The target is a DUF924-domain-containing protein from Opisthokonta.

Target sequence: MSSSAGKSYTQILDFWFSPKSSPDYLQQKPFWYGGPADDAYVRKNLEPSYIDAKNGRLDGWMDLANGEGALALILLLDQVPRNIFRGSPDAYATDARAVAVARHAVEKGWDRDLPGIQRRYLYSPFNHSESLQDQEMSVRLFTELGDPYHLRWARDFHDQIKRDGRFTHRDGILGRR

Starting binder sequence: MFEELIEDFTEEERKDFEKFMKELKEFVEKNLSSSSSGGGFTEADVVERSRDMFDYFFFKIEQKRKQ

Modelled complex:
């Protein structure tokens, strides 16, 4: 199928944020926060790319374009599964790999050149992680970003992991006691 | 949790926030009472969708303030 094999990292970014030339570039999109119909729209357009990312076929994006490739890969490994696999363990299946890509991009300093909203997505794998070390990274990065709203959530997530060692709201879906 | 983030809201923003909180409460009540027992939205799903709704609301405020 041509659509599943064909999306470049630029096409992923254009889908999620609009093209840089577009008047709605970086403006909020309905499908970022959507209900089932918006999630179906994301699935239709991005599930084939997610499968490629999950299977390691897009790992070469990690070093492309001074962080834009890493951002696209993070969207596929962290955000897209949360949209298309709600209520399933599959929503979290690639989280550890998303953290690894995010850590790599931060270590290279590539996050610094991205617009703020793109930095929020690049850093999200850290605050989605059940590792206290990753949560500490999340708080540091959102503090440096200067985004009070996302920092408030990052601190809350950090405190949940410090207290509980995990996000307990996931226990039912993951079969955990 | 968000009291400090709304301290500087205008009267219009506070009215918008009250409307948003009503919508959020209705979403949570509807989906915990009907779908938590047999399909649709799990607890994880309701929690995570609720966070998405907060993100949407606060991003909208941020964008309006930038003009």
């Amino acid at each position: 199928m041509s659509s599943s094999a064909g999306k470049s990292y630029t096409q992923i970014l254009d889908f999620w944020f609009s093209p840089k030339s577009s008047p709605d570039y970086l403006q909020q999109k309905p499908f970022w926060y959507g209900g089932p119909a918006d999630d179906a729209y994301v699935r239709k357009n991005l599930e084939p790319s997610y499968i490629d990312a999950k299977n390691g076929r897009l790992d070469g994006w990690m070093d492309l374009a001074n962080g834009e490739g890493a951002l696209a890969l993070i969207l596929l490994l962290d955000q897209v599964p949360r949209n298309i696999f709600r209520g399933s363990p599959d929503a979290y299946a690639t989280d550890a790999r998303a953290v690894a890509v995010a850590r790599h991009a931060v270590e290279k300093g590539w996050d610094r050149d991205l617009p703020g909203i793109q930095r929020r997505y690049l850093y999200s794998p850290f605050n989605h992680s059940e590792s206290l070390q990753d949560q500490e990274m999340s708080v540091r990065l959102f503090t440096e970003l200067g985004d009070p709203y996302h920092l408030r959530w990052a601190r809350d997530f950090h405190d949940q992991i410090k207290r509980d060692g995990r996000f307990t709201h996931r226990d039912g879906i993951l079969g955990r006691r | 949790m968000f009291e400090e983030l709304i301290e500087d809201f205008t009267e219009e923003e506070r009215k918008d926030f009250e409307k948003f909180m009503k919508e959020l409460k209705e979403f949570v009540e509807k989906n915990l009472s009907s779908s938590s027992s047999g399909g649709g939205f799990t607890e994880a799903d309701v929690v995570e969708r609720s966070r998405d709704m907060f993100d949407y609301f606060f991003f909208k405020i941020e964008q309006k303030r930038k003009q």

Every structure and every effect on binding described here is a computed prediction, and none has been measured.

Round 1 makes two substitutions in the binder, I6V in helix 1 and F17Y in helix 2, where neither original residue has a steady contact with the target. The pair brings a predicted gain and is kept in the parent, the best design so far, on which each new round builds. The new side chains also stay clear of the target. Elsewhere, binder F54 now rests against target Y149, while binder E4 and L5 lose touch with target R152. Any benefit is presumably indirect, and the contacts do not explain it.

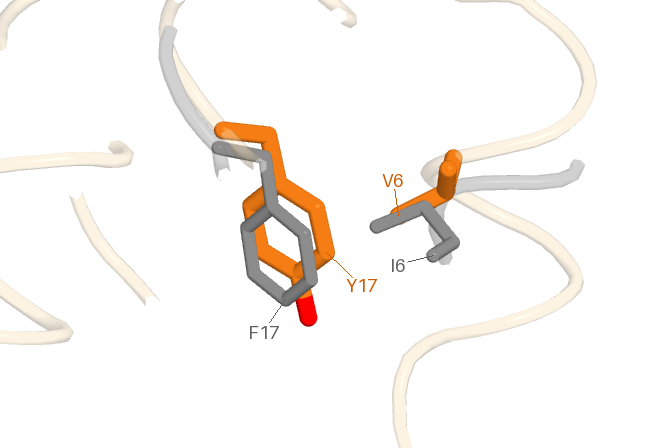
I6V and F17Y, with no target residue near enough to draw; close-ups show old side chains in gray, new ones in orange and target residues in blue. The close-ups each come from a single predicted structure, whose polar contacts are dashed; the text counts only contacts that most of the models share.

Round 2 tries F2A in the binder's N-terminal loop and F54A in helix 3. Both phenylalanines lie against target Y149 and W153, F2 also reaches target R152, and F54 has a backbone hydrogen bond with Y149. The predicted loss is large, and the variant cannot be placed reliably on the target. Trimming two rings to methyl groups probably leaves this aromatic patch uncovered, though either substitution could account for most of the damage.

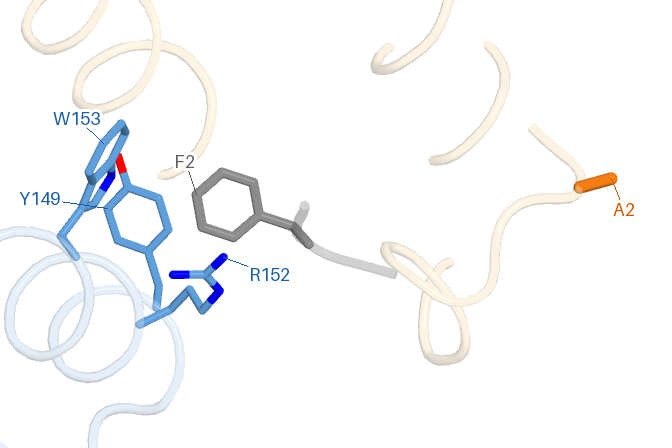
F2A, laid onto the parent's pose, beside target Y149, R152 and W153.

Round 3 combines M1Q, F2Y and R49N. Binder M1 touches target W153 and hydrogen-bonds through its backbone to target R152, next to F2 on the aromatic patch. R49, in helix 3, leans on target R86 despite their shared positive charge. These changes are expected to hurt badly, and no dependable binding arrangement emerges. Removing the like charge seems sensible, but any benefit may be swamped by making the first two residues more polar.

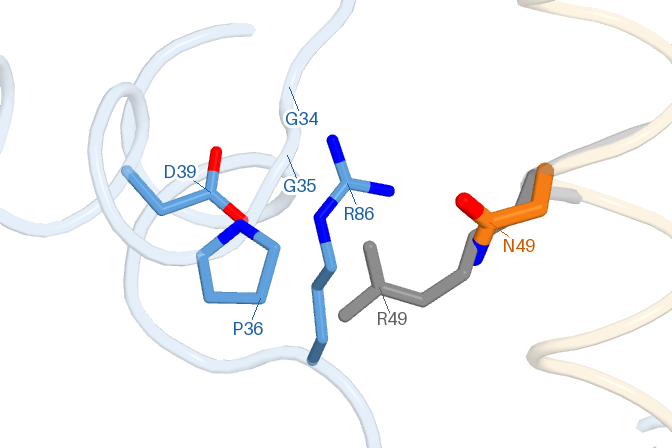
R49N, laid onto the parent's pose, near target D39 and R86.

In round 4, helix 3 receives D45P, E48D and K60L. D45 sits against target R86 and hydrogen-bonds to the backbone of target G87, E48 hydrogen-bonds to target Y92 and H169, and K60 only grazes target Q28. A large predicted loss follows, with the binder's position left uncertain. Proline is a plausible culprit, since it cannot make the aspartate's hydrogen bond and may distort the helix.

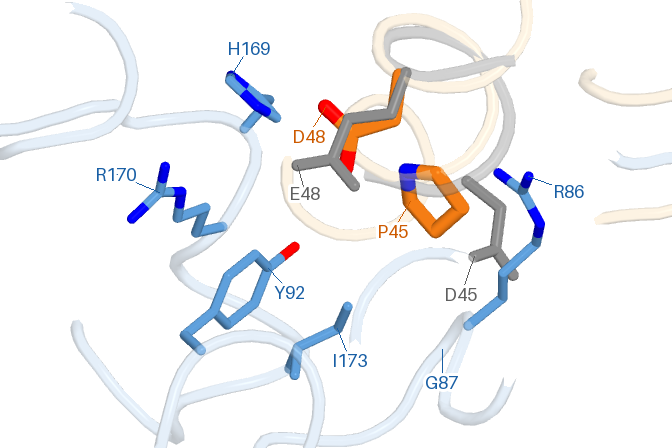
E48D and D45P, laid onto the parent's pose, with target R86, G87, Y92 and H169.

Round 5 puts leucine at two binder positions through F2L and V47L. F2 covers target Y149, R152 and W153, and V47, in helix 3, touches target H169. Although both sites stay hydrophobic, the predicted loss is large and there is no trustworthy model of the complex. Position 2 may need the particular shape of phenylalanine, but a poor fit at 47 could also contribute.

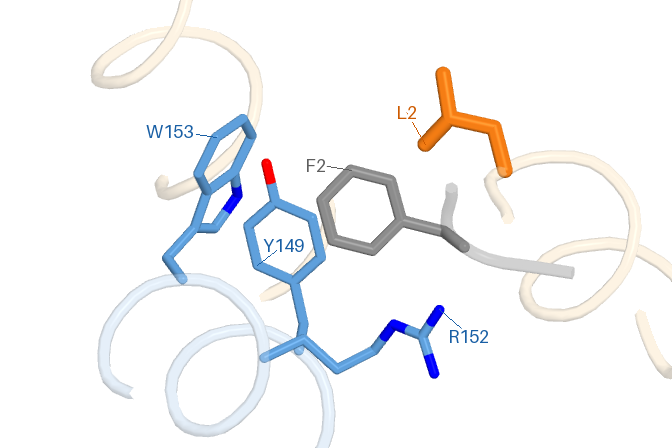
F2L beside target Y149, R152 and W153.

Round 6 pairs E43S with D55W, both in helix 3. E43 rests on target H169, while D55 lies against target Y149 and makes two hydrogen bonds with it, one involving backbone. The pair is expected to hurt severely, leaving no credible docked structure. Tryptophan is far bulkier than aspartate and lacks its acceptor oxygens, so it likely disrupts a close polar fit.

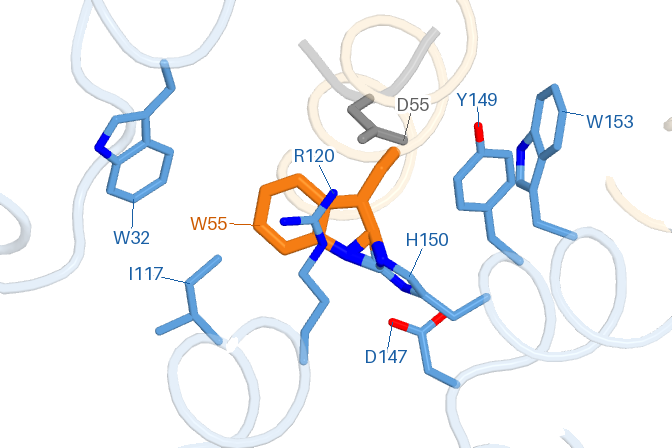
D55W among target W32, R120, Y149, H150 and W153.

Round 7 brings T42P, D45V and Y56K to helix 3. T42 brushes target G87 and I173, and D45 contacts target R86 and G87. Y56 lies on target Q28 and Y33, with a backbone hydrogen bond to Q28. The outcome is a large predicted loss, and the binder finds no well-defined seat. As in round 4, the aspartate at 45 is gone, which hints that its polar contact matters, though valine's poor fit to helices or the other substitutions could be responsible.

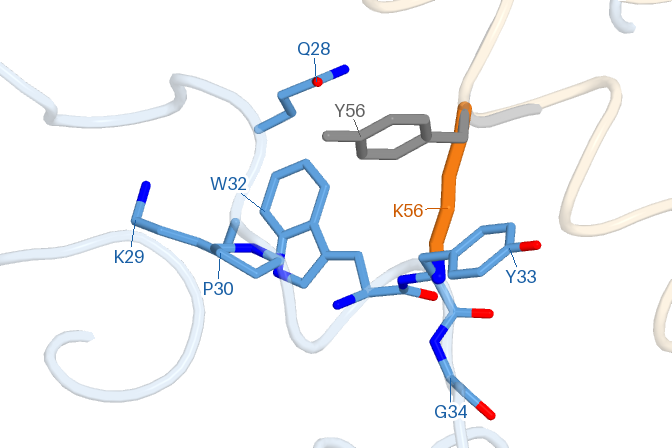
Y56K, laid onto the parent's pose, near target Q28, W32 and Y33.

Round 8 tests E48D with F54Y. Binder E48 hydrogen-bonds to target Y92 and H169, and F54 sits against target Y149 and W153. Together they are expected to help, and both enter the parent. The shorter D48 holds only the bond to Y92, while Y54 retains the ring contacts and the backbone hydrogen bond to Y149. Binder R51 trades its contact with target F157 for a hydrogen bond to target N127, and binder A44 and D45 settle against target R170 and G87, respectively. Conservative changes may let the helix seat itself better, though neither can be credited alone. E48D is evidently tolerable, which strengthens the suspicion of D45P in round 4.

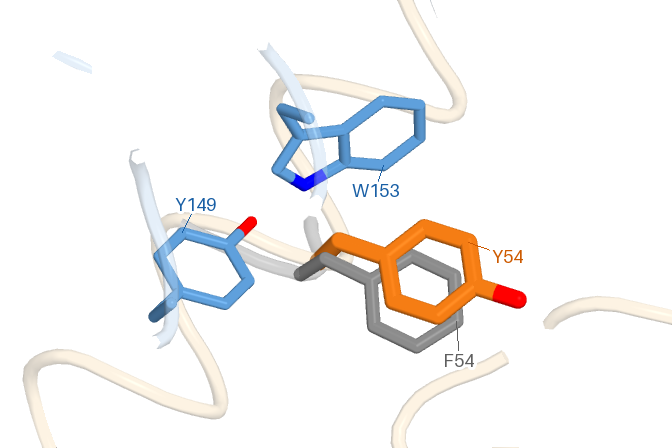
F54Y beside target Y149 and W153.

Round 9 introduces R51Q, D52E and F59M along helix 3. R51 hydrogen-bonds to target N127 and touches target W153. D52 meets target Y33 and forms a salt bridge with target R86, and F59 nestles against target Q28, W32 and I117. This time there is a predicted loss, so the parent stands. E52 preserves the aspartate's contacts, but Q51 gives up N127 while gaining target F157, and M59 no longer reaches W32. Binder Y54 also loses its backbone hydrogen bond to target Y149. The missing hydrogen bonds and ring contact probably outweigh the addition.

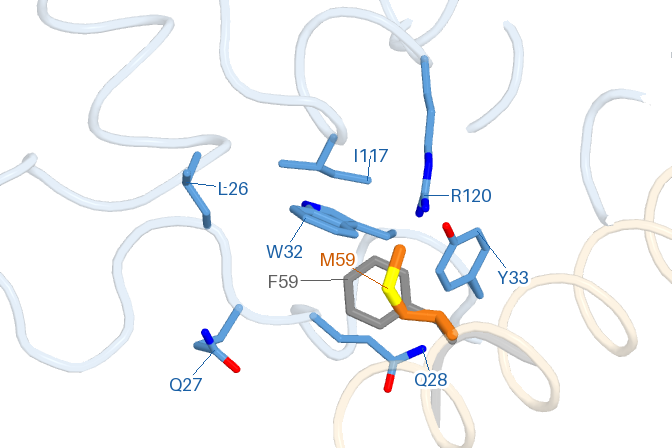
F59M among target Q28, W32 and I117.

Round 10 makes L5S and F59Y. Binder L5, in helix 1, covers target P148 and Y149, while F59 occupies the site formed by target Q28, W32 and I117. The substitutions are expected to hurt greatly, and the model cannot settle on a binding mode. Each puts a hydroxyl into a hydrophobic contact, where shedding water may be costly, and serine also removes much of leucine's surface.

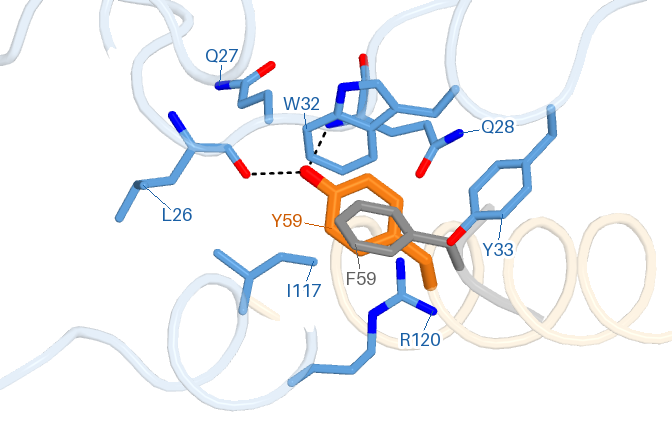
F59Y among target Q28, W32 and I117.

Round 11 changes the far end of helix 3 with F58V and Q63L. F58 is another ring against target Y149, and Q63 touches target Q28. A large loss is predicted, with no reliable placement of the binder. Valine may be too short to reach the tyrosine, and leucine may suit a glutamine neighbour poorly; the two effects cannot be separated.

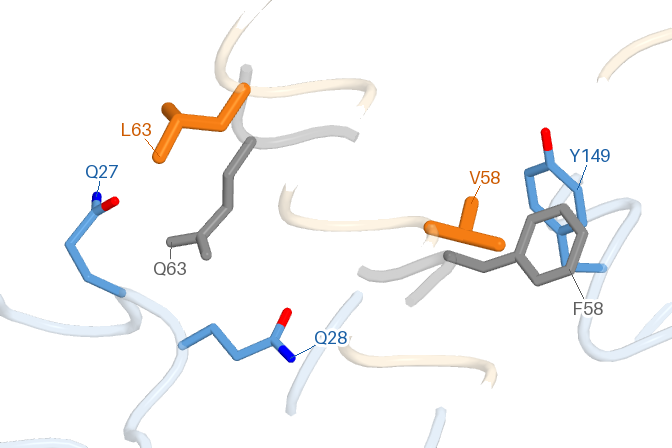
Q63L and F58V with target Q27, Q28 and Y149.

Round 12 combines T42P, V47F and Y56K. Binder T42 skims target G87 and I173, V47 touches target H169, and Y56 contacts target Q28 and Y33. The result is a predicted gain, and all three are carried forward. P42 has no steady target contact, and K56 keeps Y33 but lets go of Q28. F47 keeps H169 and adds target F157, making the larger ring a likely source of the gain, although it is not tested alone. Proline is often comfortable at the start of a helix, as it seems to be here. Because T42P and Y56K also appear in round 7, D45V now looks the likelier cause of that loss, allowing for the changed parent.

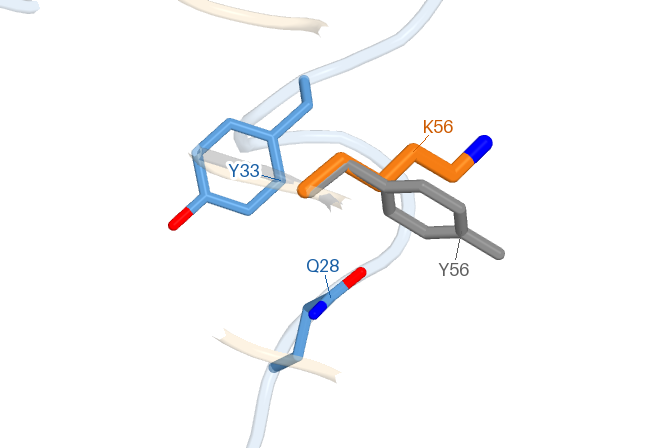
Y56K beside target Q28 and Y33.

Round 13 tries D52E with F59Y. Binder D52 touches target Y33 and pairs with target R86, and F59 now contacts target Q27 as well as Q28, W32 and I117. The predicted loss is large, and the complex has no dependable structure. Since E52 keeps its salt bridge in round 9, suspicion falls mainly on the tyrosine, whose hydroxyl may lack room or a partner.

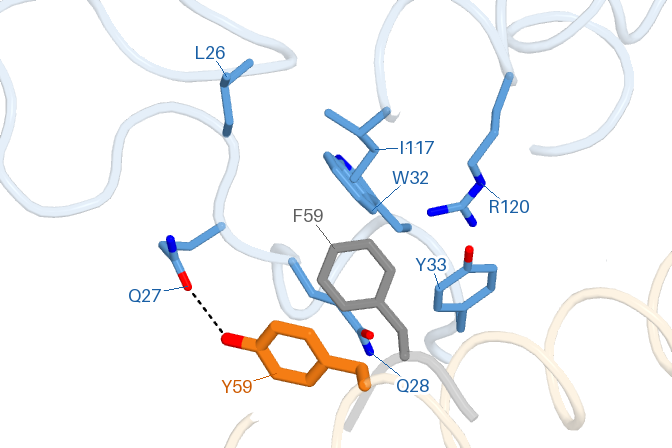
F59Y among target Q27, Q28, W32 and I117.

Round 14 makes R51Y and K60R. Binder R51 lies along target W153 and hydrogen-bonds to target N127, whereas K60 has only a glancing contact with target Q28. This pair is expected to hurt considerably, and where the binder would sit is unclear. K60R is a mild, peripheral change, so R51Y is the likelier cause. Like the glutamine of round 9, tyrosine may be unable to reproduce arginine's long, flexible reach to N127.

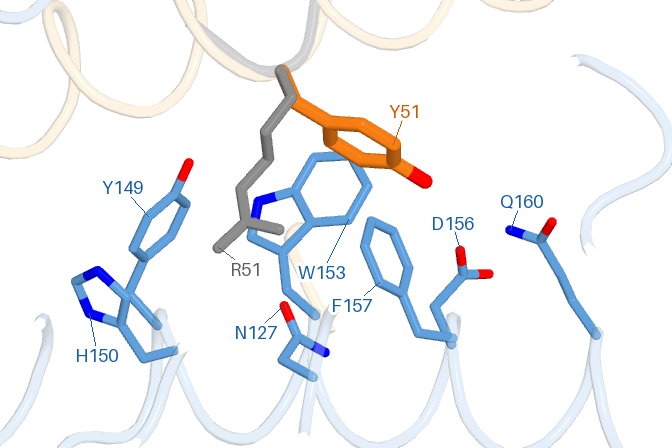
R51Y, laid onto the parent's pose, near target N127, W153 and F157.

Round 15 brings together F2M, E43V and K56S. Binder F2 lies on target Y149, R152 and W153, E43 on target H169, and K56 on target Y33. They give a large predicted loss and no convincing bound arrangement. Shorter side chains at 43 and 56 may forfeit contacts. Alanine, tyrosine, leucine and methionine at position 2 have now all accompanied large losses, suggesting a need for an unmodified phenyl ring, although other substitutions are always present.

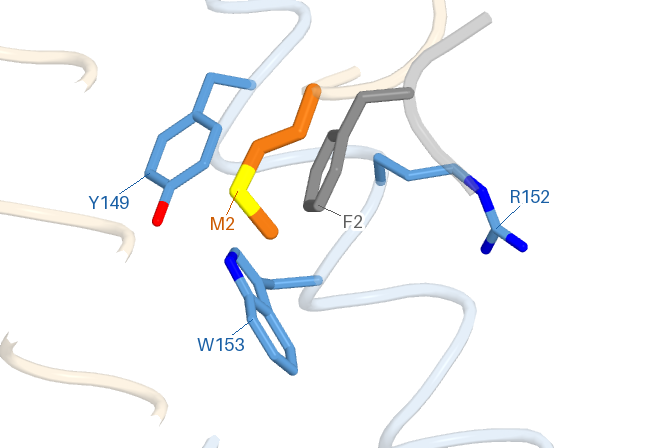
F2M, laid onto the parent's pose, beside target Y149, R152 and W153.

Round 16 tests M1Q, F41M and F59Y. Binder M1 contacts target R152, W153 and D156. F41, in the loop before helix 3, touches target G172, and F59 sits against target Q27, Q28, W32 and I117. The predicted loss is again large, and the binder shifts on the target. Q1 and Y59 make no steady contacts, and M41 only brushes target Y33. Binder F47 picks up target W153, but binder D48, R49 and Y54 lose, respectively, a hydrogen bond to target Y92, contact with target R86 and a backbone hydrogen bond to target Y149. Weakening several hydrophobic anchors at once probably lets the binder slide.

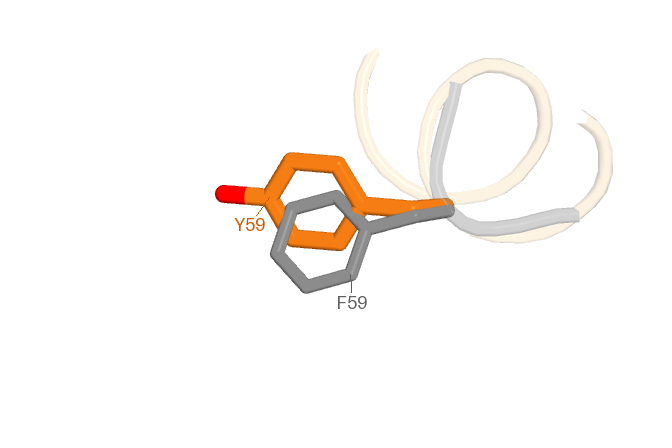
F59Y, with the parent laid onto the new pose and no target residue near enough to draw.

The best design overall is the one from round 12, carrying I6V, F17Y, T42P, V47F, E48D, F54Y and Y56K. It shows a large predicted gain over the start, and its interface is modelled with confidence.

Final binder sequence: MFEELVEDFTEEERKDYEKFMKELKEFVEKNLSSSSSGGGFPEADVFDRSRDMYDKFFFKIEQKRKQ

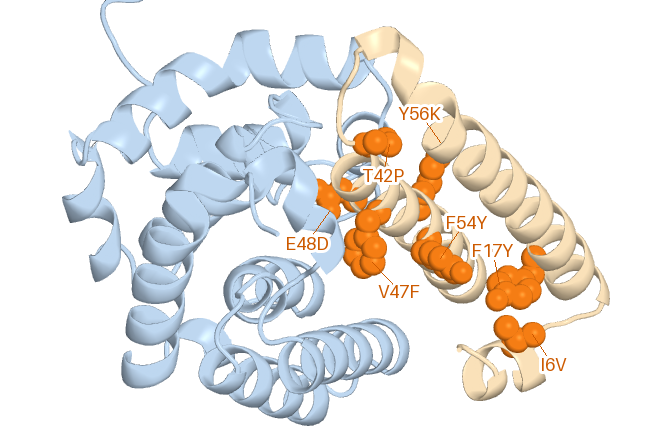
The final complex, with the target in pale blue, the binder in pale orange and the side chains that differ from the start as orange spheres.

The predictions favor a binder that covers target Y149 and W153 with large hydrophobic or aromatic side chains, supplied by M1, F2, L5, Y54 and F58. They also favor phenylalanine at binder position 59, against target W32 and I117, and at 47, against target F157 and H169. Between these anchors, they favor polar residues of suitable reach: binder D45 beside target G87, D48 bonding to target Y92, R51 to target N127, D55 to target Y149, and an acid at 52 facing target R86. Binder E62 adds a salt bridge to target R120.

The changes the predictions disfavor include replacing binder F2 or F59, even with tyrosine, shrinking the side chains around target Y149, putting proline or valine at binder position 45, and placing bulky rings at 51 or 55. Because every round changes several residues, these preferences are inferences, best supported where the same position recurs in different combinations.